# Edits to a minibinder against an AraC-like ligand binding domain

The target was an AraC-like ligand binding domain protein from Flavobacteriaceae.

Target sequence: MNPLKTIPNISFESEENEKDFECLNLSKLFAKIKGGLSHNPNLPHRVGFFALLIVTNGQGTHQIDLKEYPLKKGTVLKIAKGQVHAFQENPNYEGFLILFTEEFVLNYFSKSSIEFISHLYNYHINEPLVEEGNLNEVFLWSWNTTTPRQKEIL

Starting binder: SVEDIKKALEELLERGPPPEVAAEIVKIIQEIEENEDPETQRELMKAAIKAILKLVYNGVLITIQQNQ

This is the structural model for those sequences.
């Protein structure tokens, strides 16, 4: 009898500590993975929170909804609540993982900001990968040509 | 940790964010360095995450415009 493979849901374990956000150093996280966690983050798992993966050095891959995404210096991936993701085996990159709950967004951001964050994390419409070049273009464009609408969002 | 967020902000600042976001990031880094009060640092970490999300959102807006 083959047991049905179940993708585990990972909740924010800080409920007992009243945290609604966290920033993790990836090198420290990868060391903890080698030391054994209660779940294996190298296997597909579903998250109950929002995340932003920021790569500062090295290269690798990250799996989101069973699709592999390349990582390099400057890569930013957004991972929405309810998406399935997995870290690669033996990762060779550094960076940060920023975690936050829906409650953090609702409690800390203005209503207009909440709307754009909800749209930003709509994984049915937007790709997880935030292109490095587009971030640079926003800087140059904003310096000389920022519209009132874009300034309102910023 | 607050130190990890500070390092993340410094890395993002090197990517040349919009001037208003860059100024916000610099201010947050300075306030983190000047304050050791845990409650103050928690609020600074929230402000840091907001600044990061603003930067990410602008990158997404440009991608959407290029694809339309």
């Amino acid at each position: 009898m083959n047991p049905l493979k179940t993708i585990p849901n990972i909740s924010f374990e800080s409920e007992e500590n009243e945290k609604d956000f966290e920033c993790l150093n990836l090198s420290k996280l990868f060391a903890k993975i080698k030391g054994g966690l209660s779940h294996n983050p190298n296997l597909p798992h579903r998250v109950g929170f929002f995340a932003l993966l920021i790569v500062t050095n090295g290269q690798g891959t990250h799996q989101i909804d069973l699709k592999e995404y390349p990582l390099k210096k400057g890569t930013v991936l957004k991972i929405a609540k309810g998406q399935v993701h997995a870290f690669q085996e033996n990762p060779n990159y550094e960076g940060f993982l920023i975690l936050f709950t829906e409650e953090f967004v609702l409690n800390y951001f203005s209503k207009s900001s909440i709307e754009f964050i909800s749209h930003l994390y709509n994984y049915h419409i937007n790709e997880p990968l935030v292109e490095e070049g587009n971030l640079n273009e926003v800087f140059l464009w904003s310096w000389n040509t920022t519209t009132p609408r874009q300034k309102e969002i910023l | 940790s607050v130190e990890d967020i500070k390092k993340a902000l410094e890395e993002l600042l090197e990517r040349g964010p919009p001037p208003e976001v860059a100024a916000e990031i610099v201010k947050i880094i300075q306030e983190i360095e000047e304050n050791e009060d845990p409650e103050t640092q928690r609020e600074l970490m929230k402000a840091a995450i907001k600044a990061i999300l603003k930067l990410v959102y602008n990158g997404v807006l440009i991608t959407i415009q290029q694809n339309q």

All structures and binding effects here were computed, so however believable, they remain predictions without a measurement behind them.

## 1. R15->F/T63->V

Binder R15, in helix 1, hydrogen-bonded to the backbone of target G74, and loop residue T63 to target N134. The variant outperformed the starting design in silico and became the parent. In a shifted pose, F15 lay against target T56, K73 and G74, while V63 had no lasting partner. A broad ring may cover that patch better than a flexible arginine, though the edits were not tested separately.

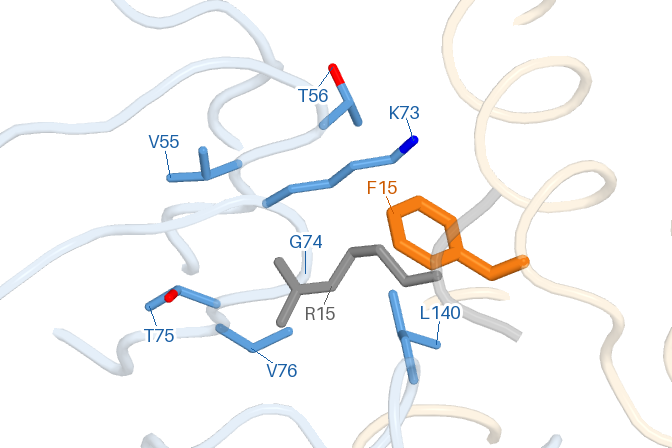
R15->F beside target T56, K73 and G74, with the old side chain gray, the new one orange and target residues blue. Here and below, any dashes link polar atoms that lie close in one sampled model; only those that persist from model to model count as bonds in the text.

## 2. P17->N/I64->M

Both edits fell in binder loops, where P17 had no regular contact and I64 touched target Y123. In silico the variant matched the parent, which was kept. The pose moved and neither new side chain engaged the target, suggesting that the Y123 contact was dispensable.

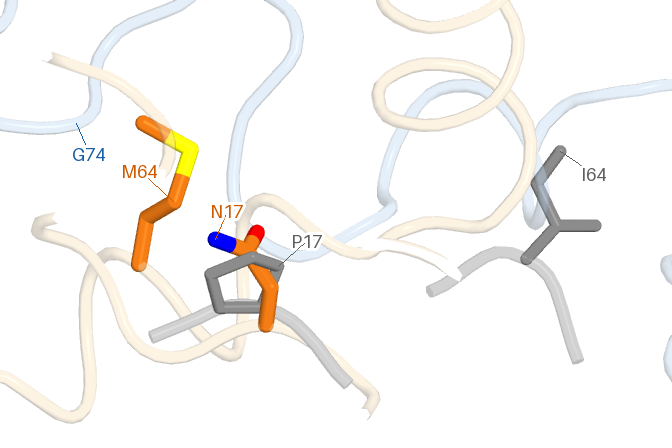
P17->N/I64->M with target G74, the old binder overlaid on the new pose.

## 3. M45->Q/I64->P

Binder M45, in helix 3, rested on target F21, and I64 on target Y123. This pair outperformed the parent in silico and was carried forward. Q45 still met F21, and P64 touched target E115. As the pose adjusted, binder L12 reached target L135 and binder Y57 reached target L52 and Y123. That extra packing might explain the gain.

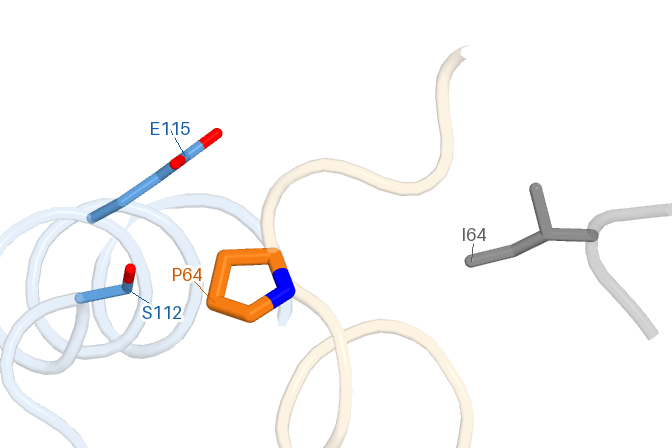
I64->P near target S112 and E115, the old binder overlaid on the new pose.

## 4. P17->A/P64->D

The parent's loop prolines, P17 and P64, touched target F139 and E115 respectively. Replacing them gave a variant that underperformed in silico. Neither replacement held a contact, and the shifted binder lost packing through L12, L53 and Y57. Aspartate may have been unwelcome near the acidic E115, and looser loops may also have cost something.

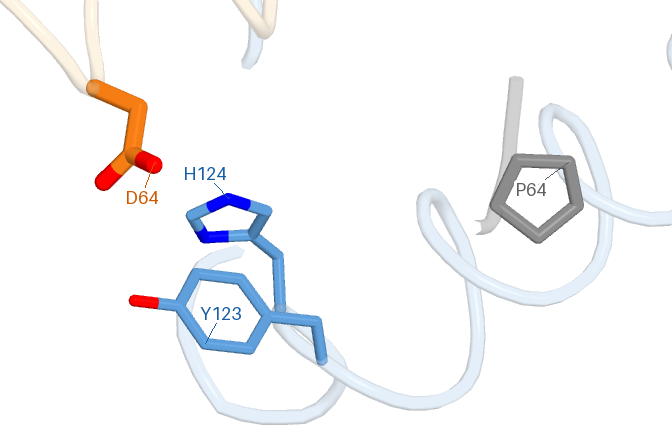
P64->D with target Y123 and H124, the old binder overlaid on the new pose.

## 5. D4->E/E43->F/K50->E

Binder D4, in helix 1, formed a salt bridge with target K28. In helix 3, E43 grazed target Y108, while K50 lay along target Y108 and F109 and hydrogen-bonded to the Y108 backbone. The variant underperformed badly in silico and adopted a different pose. E4 and F43 found no stable partners, and E50 touched F109 and bonded to target S113. Glutamate cannot replace lysine as a donor to a backbone carbonyl, which, with the lost salt bridge, probably weakened the original arrangement.

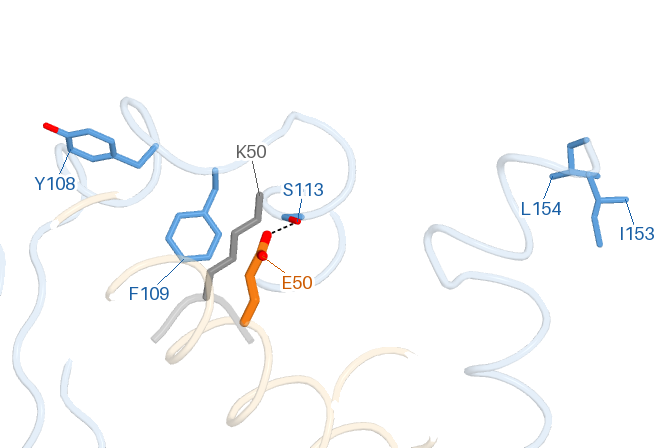
K50->E among target Y108, F109 and S113.

## 6. A8->L/N58->R

In helix 1, binder A8 sat against target F96; in helix 3, N58 touched target S142. The result in silico was a tie, so the parent stayed. L8 reached target I54, F96 and I98, while R58 only brushed target W141. Binder E11, L12 and F15 all gave up contacts, perhaps cancelling what the leucine added.

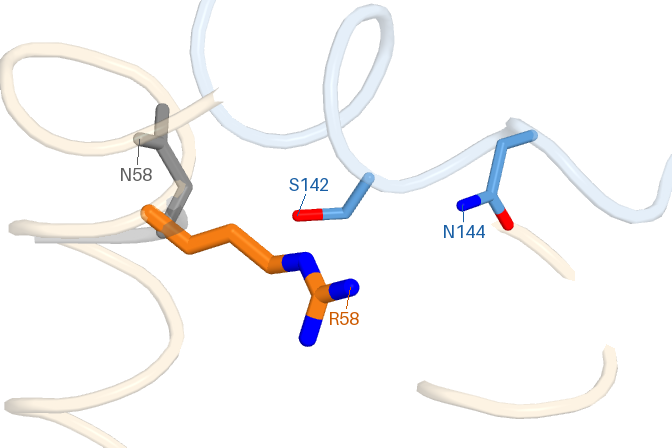
N58->R near target S142 and N144.

## 7. F15->H/Q45->L

Binder F15 now spanned target T56, K73, G74, L135, N136 and F139, and Q45 rested on target F21. In silico, this variant underperformed by a wide margin. L45 kept F21, but H15 held only G74 and L135, and binder E11 lost its hydrogen bond to T56. The smaller, more polar ring was the likelier cause.

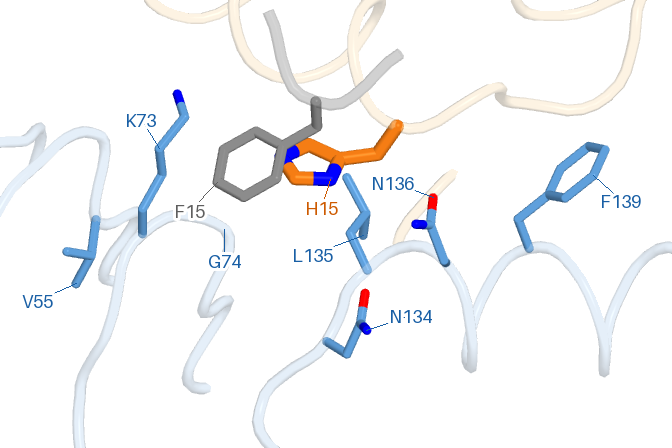
F15->H beside target K73, G74 and L135.

## 8. R42->L/L61->F

Binder R42, in helix 3, hardly reached target F21, while loop residue L61 contacted target F109 and F116. The variant performed on a par with the parent in silico and was not adopted. L42 settled against F21 and F61 disengaged, so one hydrophobic contact may have offset the loss of others.

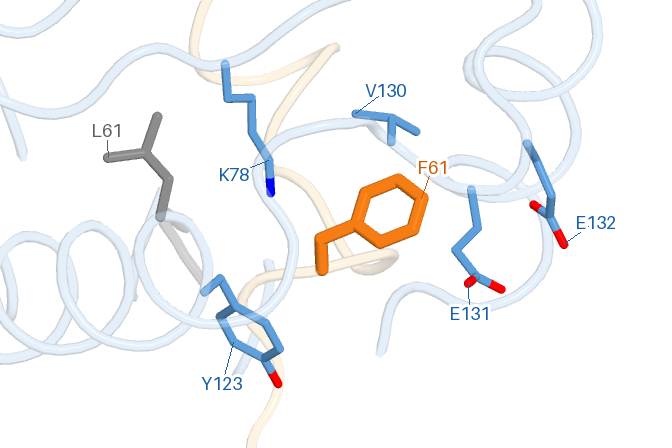
L61->F with target K78, Y123 and V130, the old binder overlaid on the new pose.

## 9. F15->L/I52->S

Binder F15 covered the patch around target G74, and I52, in helix 3, leaned on target I98. Heavy underperformance followed in silico. L15 retained only target T56 and L135, and S52 scarcely reached I98. Both edits removed nonpolar surface, and leucine's hydrophobicity apparently could not make up the loss.

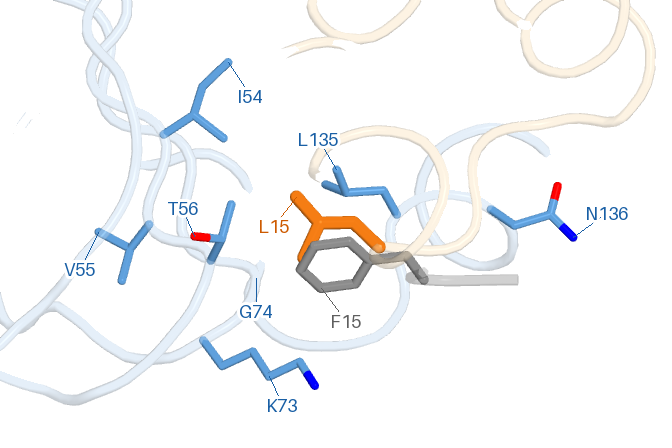
F15->L beside target T56, G74 and L135.

## 10. A8->I/F15->K

Both edits were in helix 1, where binder A8 faced target F96 and F15 the G74 patch. The variant underperformed the parent in silico. I8 reached target I54, F96 and I98. K15 bonded to the G74 backbone, as the original arginine had, but covered less than phenylalanine. The binder also lost its salt bridge to target K28 and hydrogen bond to target T56, suggesting a less favorable seat for the helix.

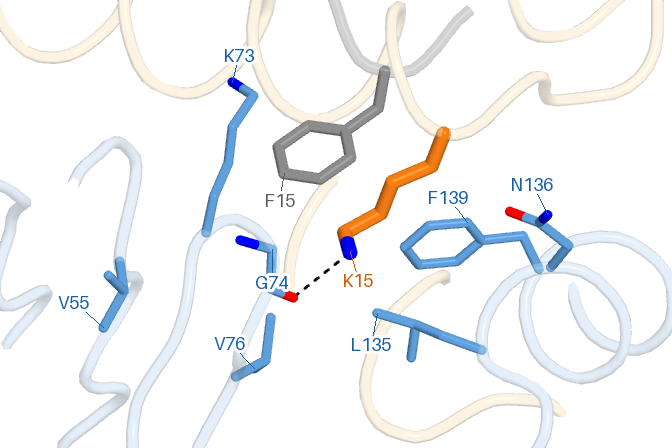
F15->K beside target G74 and L135.

## 11. L53->F/P64->V

Binder L53, in helix 3, sat among target L52, F100, F104 and F109, while P64 touched target E115. The variant outperformed the parent in silico and replaced it. F53 exchanged F104 for target I117, plausibly filling this aromatic pocket better. V64 packed against target Y69 and L77 and made a backbone hydrogen bond with target V76. Unlike proline, valine has a backbone NH and favors extended conformations, which could help the tail lie along that target strand.

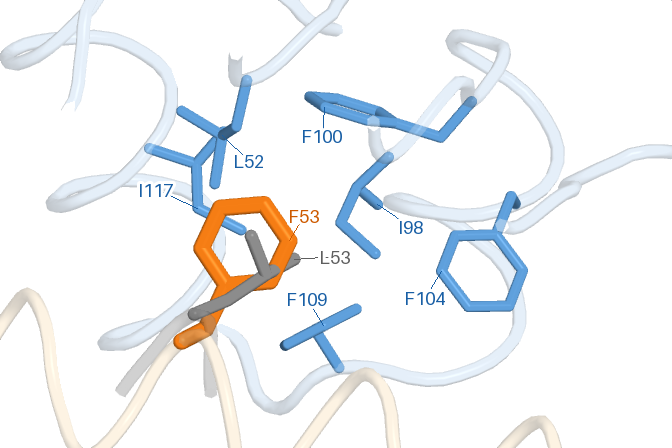
L53->F among target L52, F100, F109 and I117.

## 12. E11->R/Y57->F

Binder E11, in helix 1, hydrogen-bonded to target T56 but lay near the like-charged target E94. Y57, in helix 3, touched target F116 and L154 and bonded to the backbone of target K151 and E152. This combination underperformed in silico. R11 formed a salt bridge with E94, and F57 moved among target L52, F116, I117 and L120. Those gains seemingly did not repay the lost hydrogen bonds, or binder L61's departure from target I54, G74 and V76.

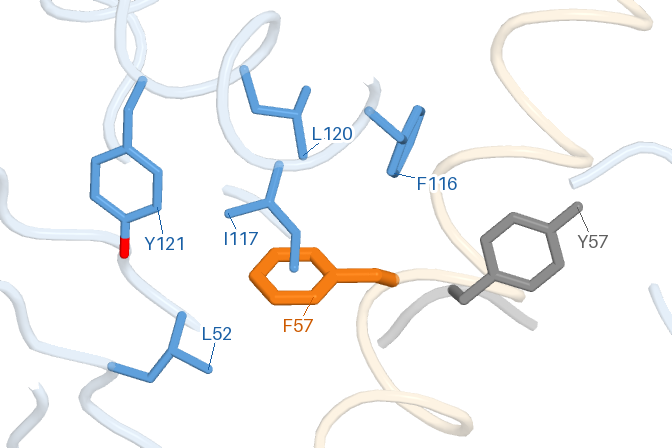
Y57->F among target F116, I117 and L120, the old binder overlaid on the new pose.

## 13. L12->M/K46->M

Binder L12, in helix 1, touched target F96. K46, in helix 3, ran across target F21, F104 and Y108 and hydrogen-bonded to Y108. The variant severely underperformed in silico, docking in another pose. M12 still met F96, but M46 kept only its packing with F21 and Y108. Methionine mimics lysine's hydrocarbon stem without its amine, so the missing polar tip may have mattered.

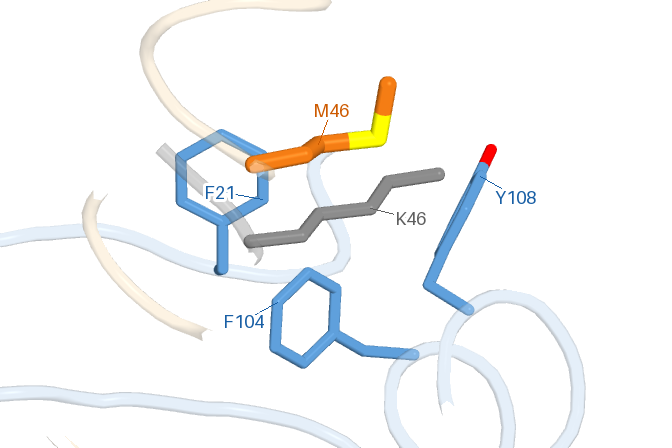
K46->M among target F21, F104 and Y108.

## 14. L12->S/K50->I

Binder L12 contacted target F96, while K50 touched target F109 and bonded to the backbone of target Y108. In silico the variant underperformed sharply. Its placement was too uncertain to assign contacts, but the edits removed a nonpolar side chain from one helix and a hydrogen-bond donor from the other, and either could have been responsible.

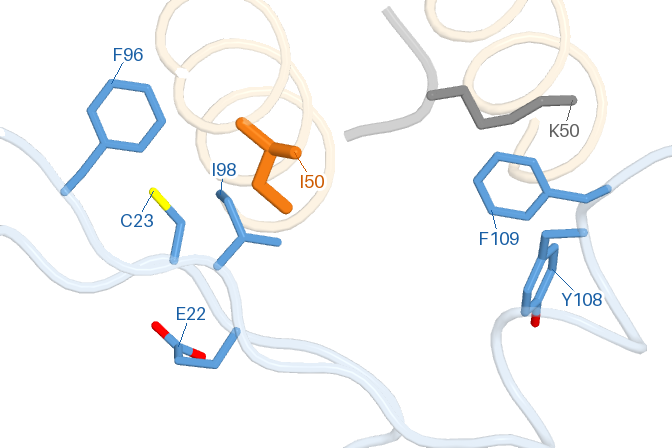
K50->I near target Y108 and F109, the variant overlaid on the parent's pose.

## 15. I5->M/K7->E/I62->P

In helix 1, binder I5 touched target C23 and K7 skimmed target N25. In the tail, I62 made backbone hydrogen bonds with target G74 and V76. The variant outperformed the parent in silico and took its place. M5 kept C23, P62 kept only the V76 bond, and E7 bonded to N25 and packed against target F96. Binder S1 gained a backbone bond with C23, and D4 met target C23 and L24. A better-seated N-terminus probably accounted for the gain, though no single edit was isolated.

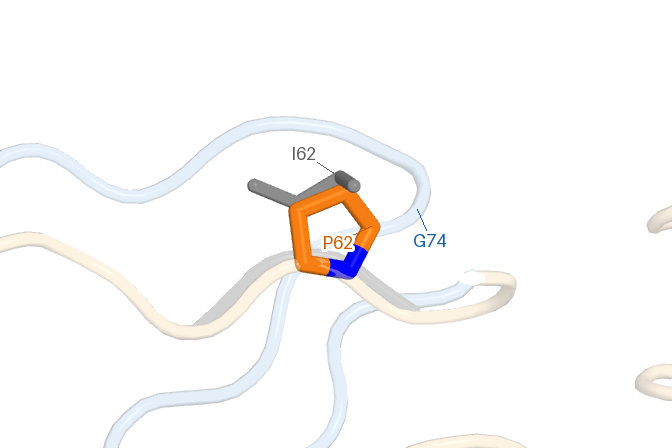
I62->P near target G74.

## 16. F15->S/I52->S/Q65->I

Binder F15 lay on target T56, K73 and G74, I52 touched target I98, and tail residue Q65 just reached target Y69. These edits left the variant greatly underperforming in silico. No reliable pose emerged. The serines presumably stripped away too much nonpolar surface, consistent with variant 9.

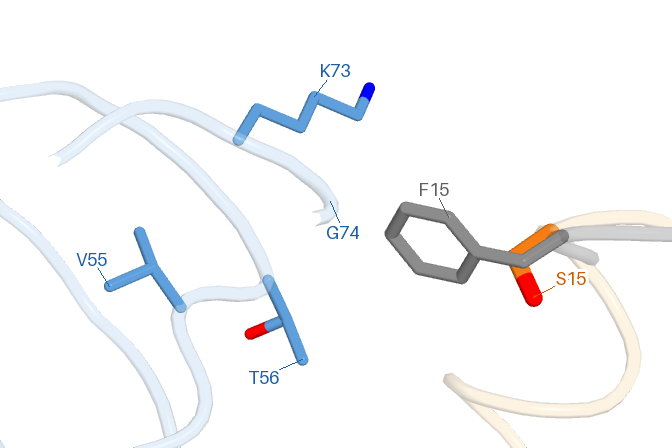
F15->S near target T56, K73 and G74, the variant overlaid on the parent's pose.

## 17. A8->V/F53->L

Binder A8 faced target F96, and F53 occupied the pocket of target L52, F100, F109 and I117. The variant underperformed markedly in silico. V8 still touched F96, but L53 fell short of I117, and binder S1 and D4 slipped off target C23. Leucine may have underfilled the pocket, or the branched valine may have displaced helix 1.

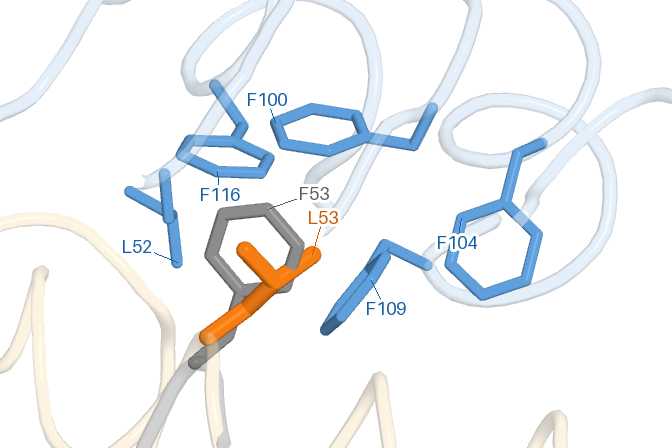
F53->L among target L52, F100 and F109, the old binder overlaid on the new pose.

## What the predictions favor

Variant 15 was the best overall and far outperformed the starting design in silico, with a confidently predicted interface. It carried I5->M/K7->E/R15->F/M45->Q/L53->F/I62->P/T63->V/I64->V.

Final binder: SVEDMKEALEELLEFGPPPEVAAEIVKIIQEIEENEDPETQRELQKAAIKAIFKLVYNGVLPVVQQNQ

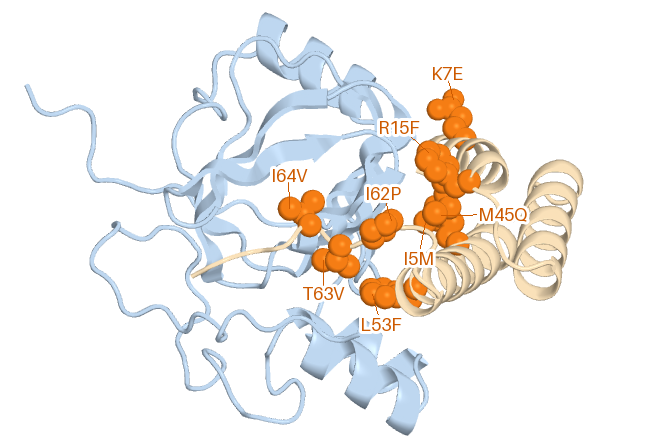
The final complex, with the target pale blue, the binder pale orange and side chains that differ from the start as orange spheres.

Because edits always came in groups, preferences at single positions were inferred. The predictions favored phenylalanine at binder position 15, over target T56, K73 and G74, and at 53, in the pocket of target F100, F109 and I117. Hydrophobic I49 and I52 covered target I98, and lysines at 46 and 50 suited the aromatic surface around target Y108. Tyrosine was preferred at 57.

Along helix 1, the models favored acidic residues at 4, 7 and 11, facing target K28, N25 and T56 respectively. Alanine sufficed at 8, where no larger residue came with a gain. In the tail, P62 and V64 paired with the backbone of target V76.

The changes to avoid, by these predictions, were replacing either phenylalanine, placing serine at 12 or 52, removing the lysine at 46 or 50, and putting aspartate at 64.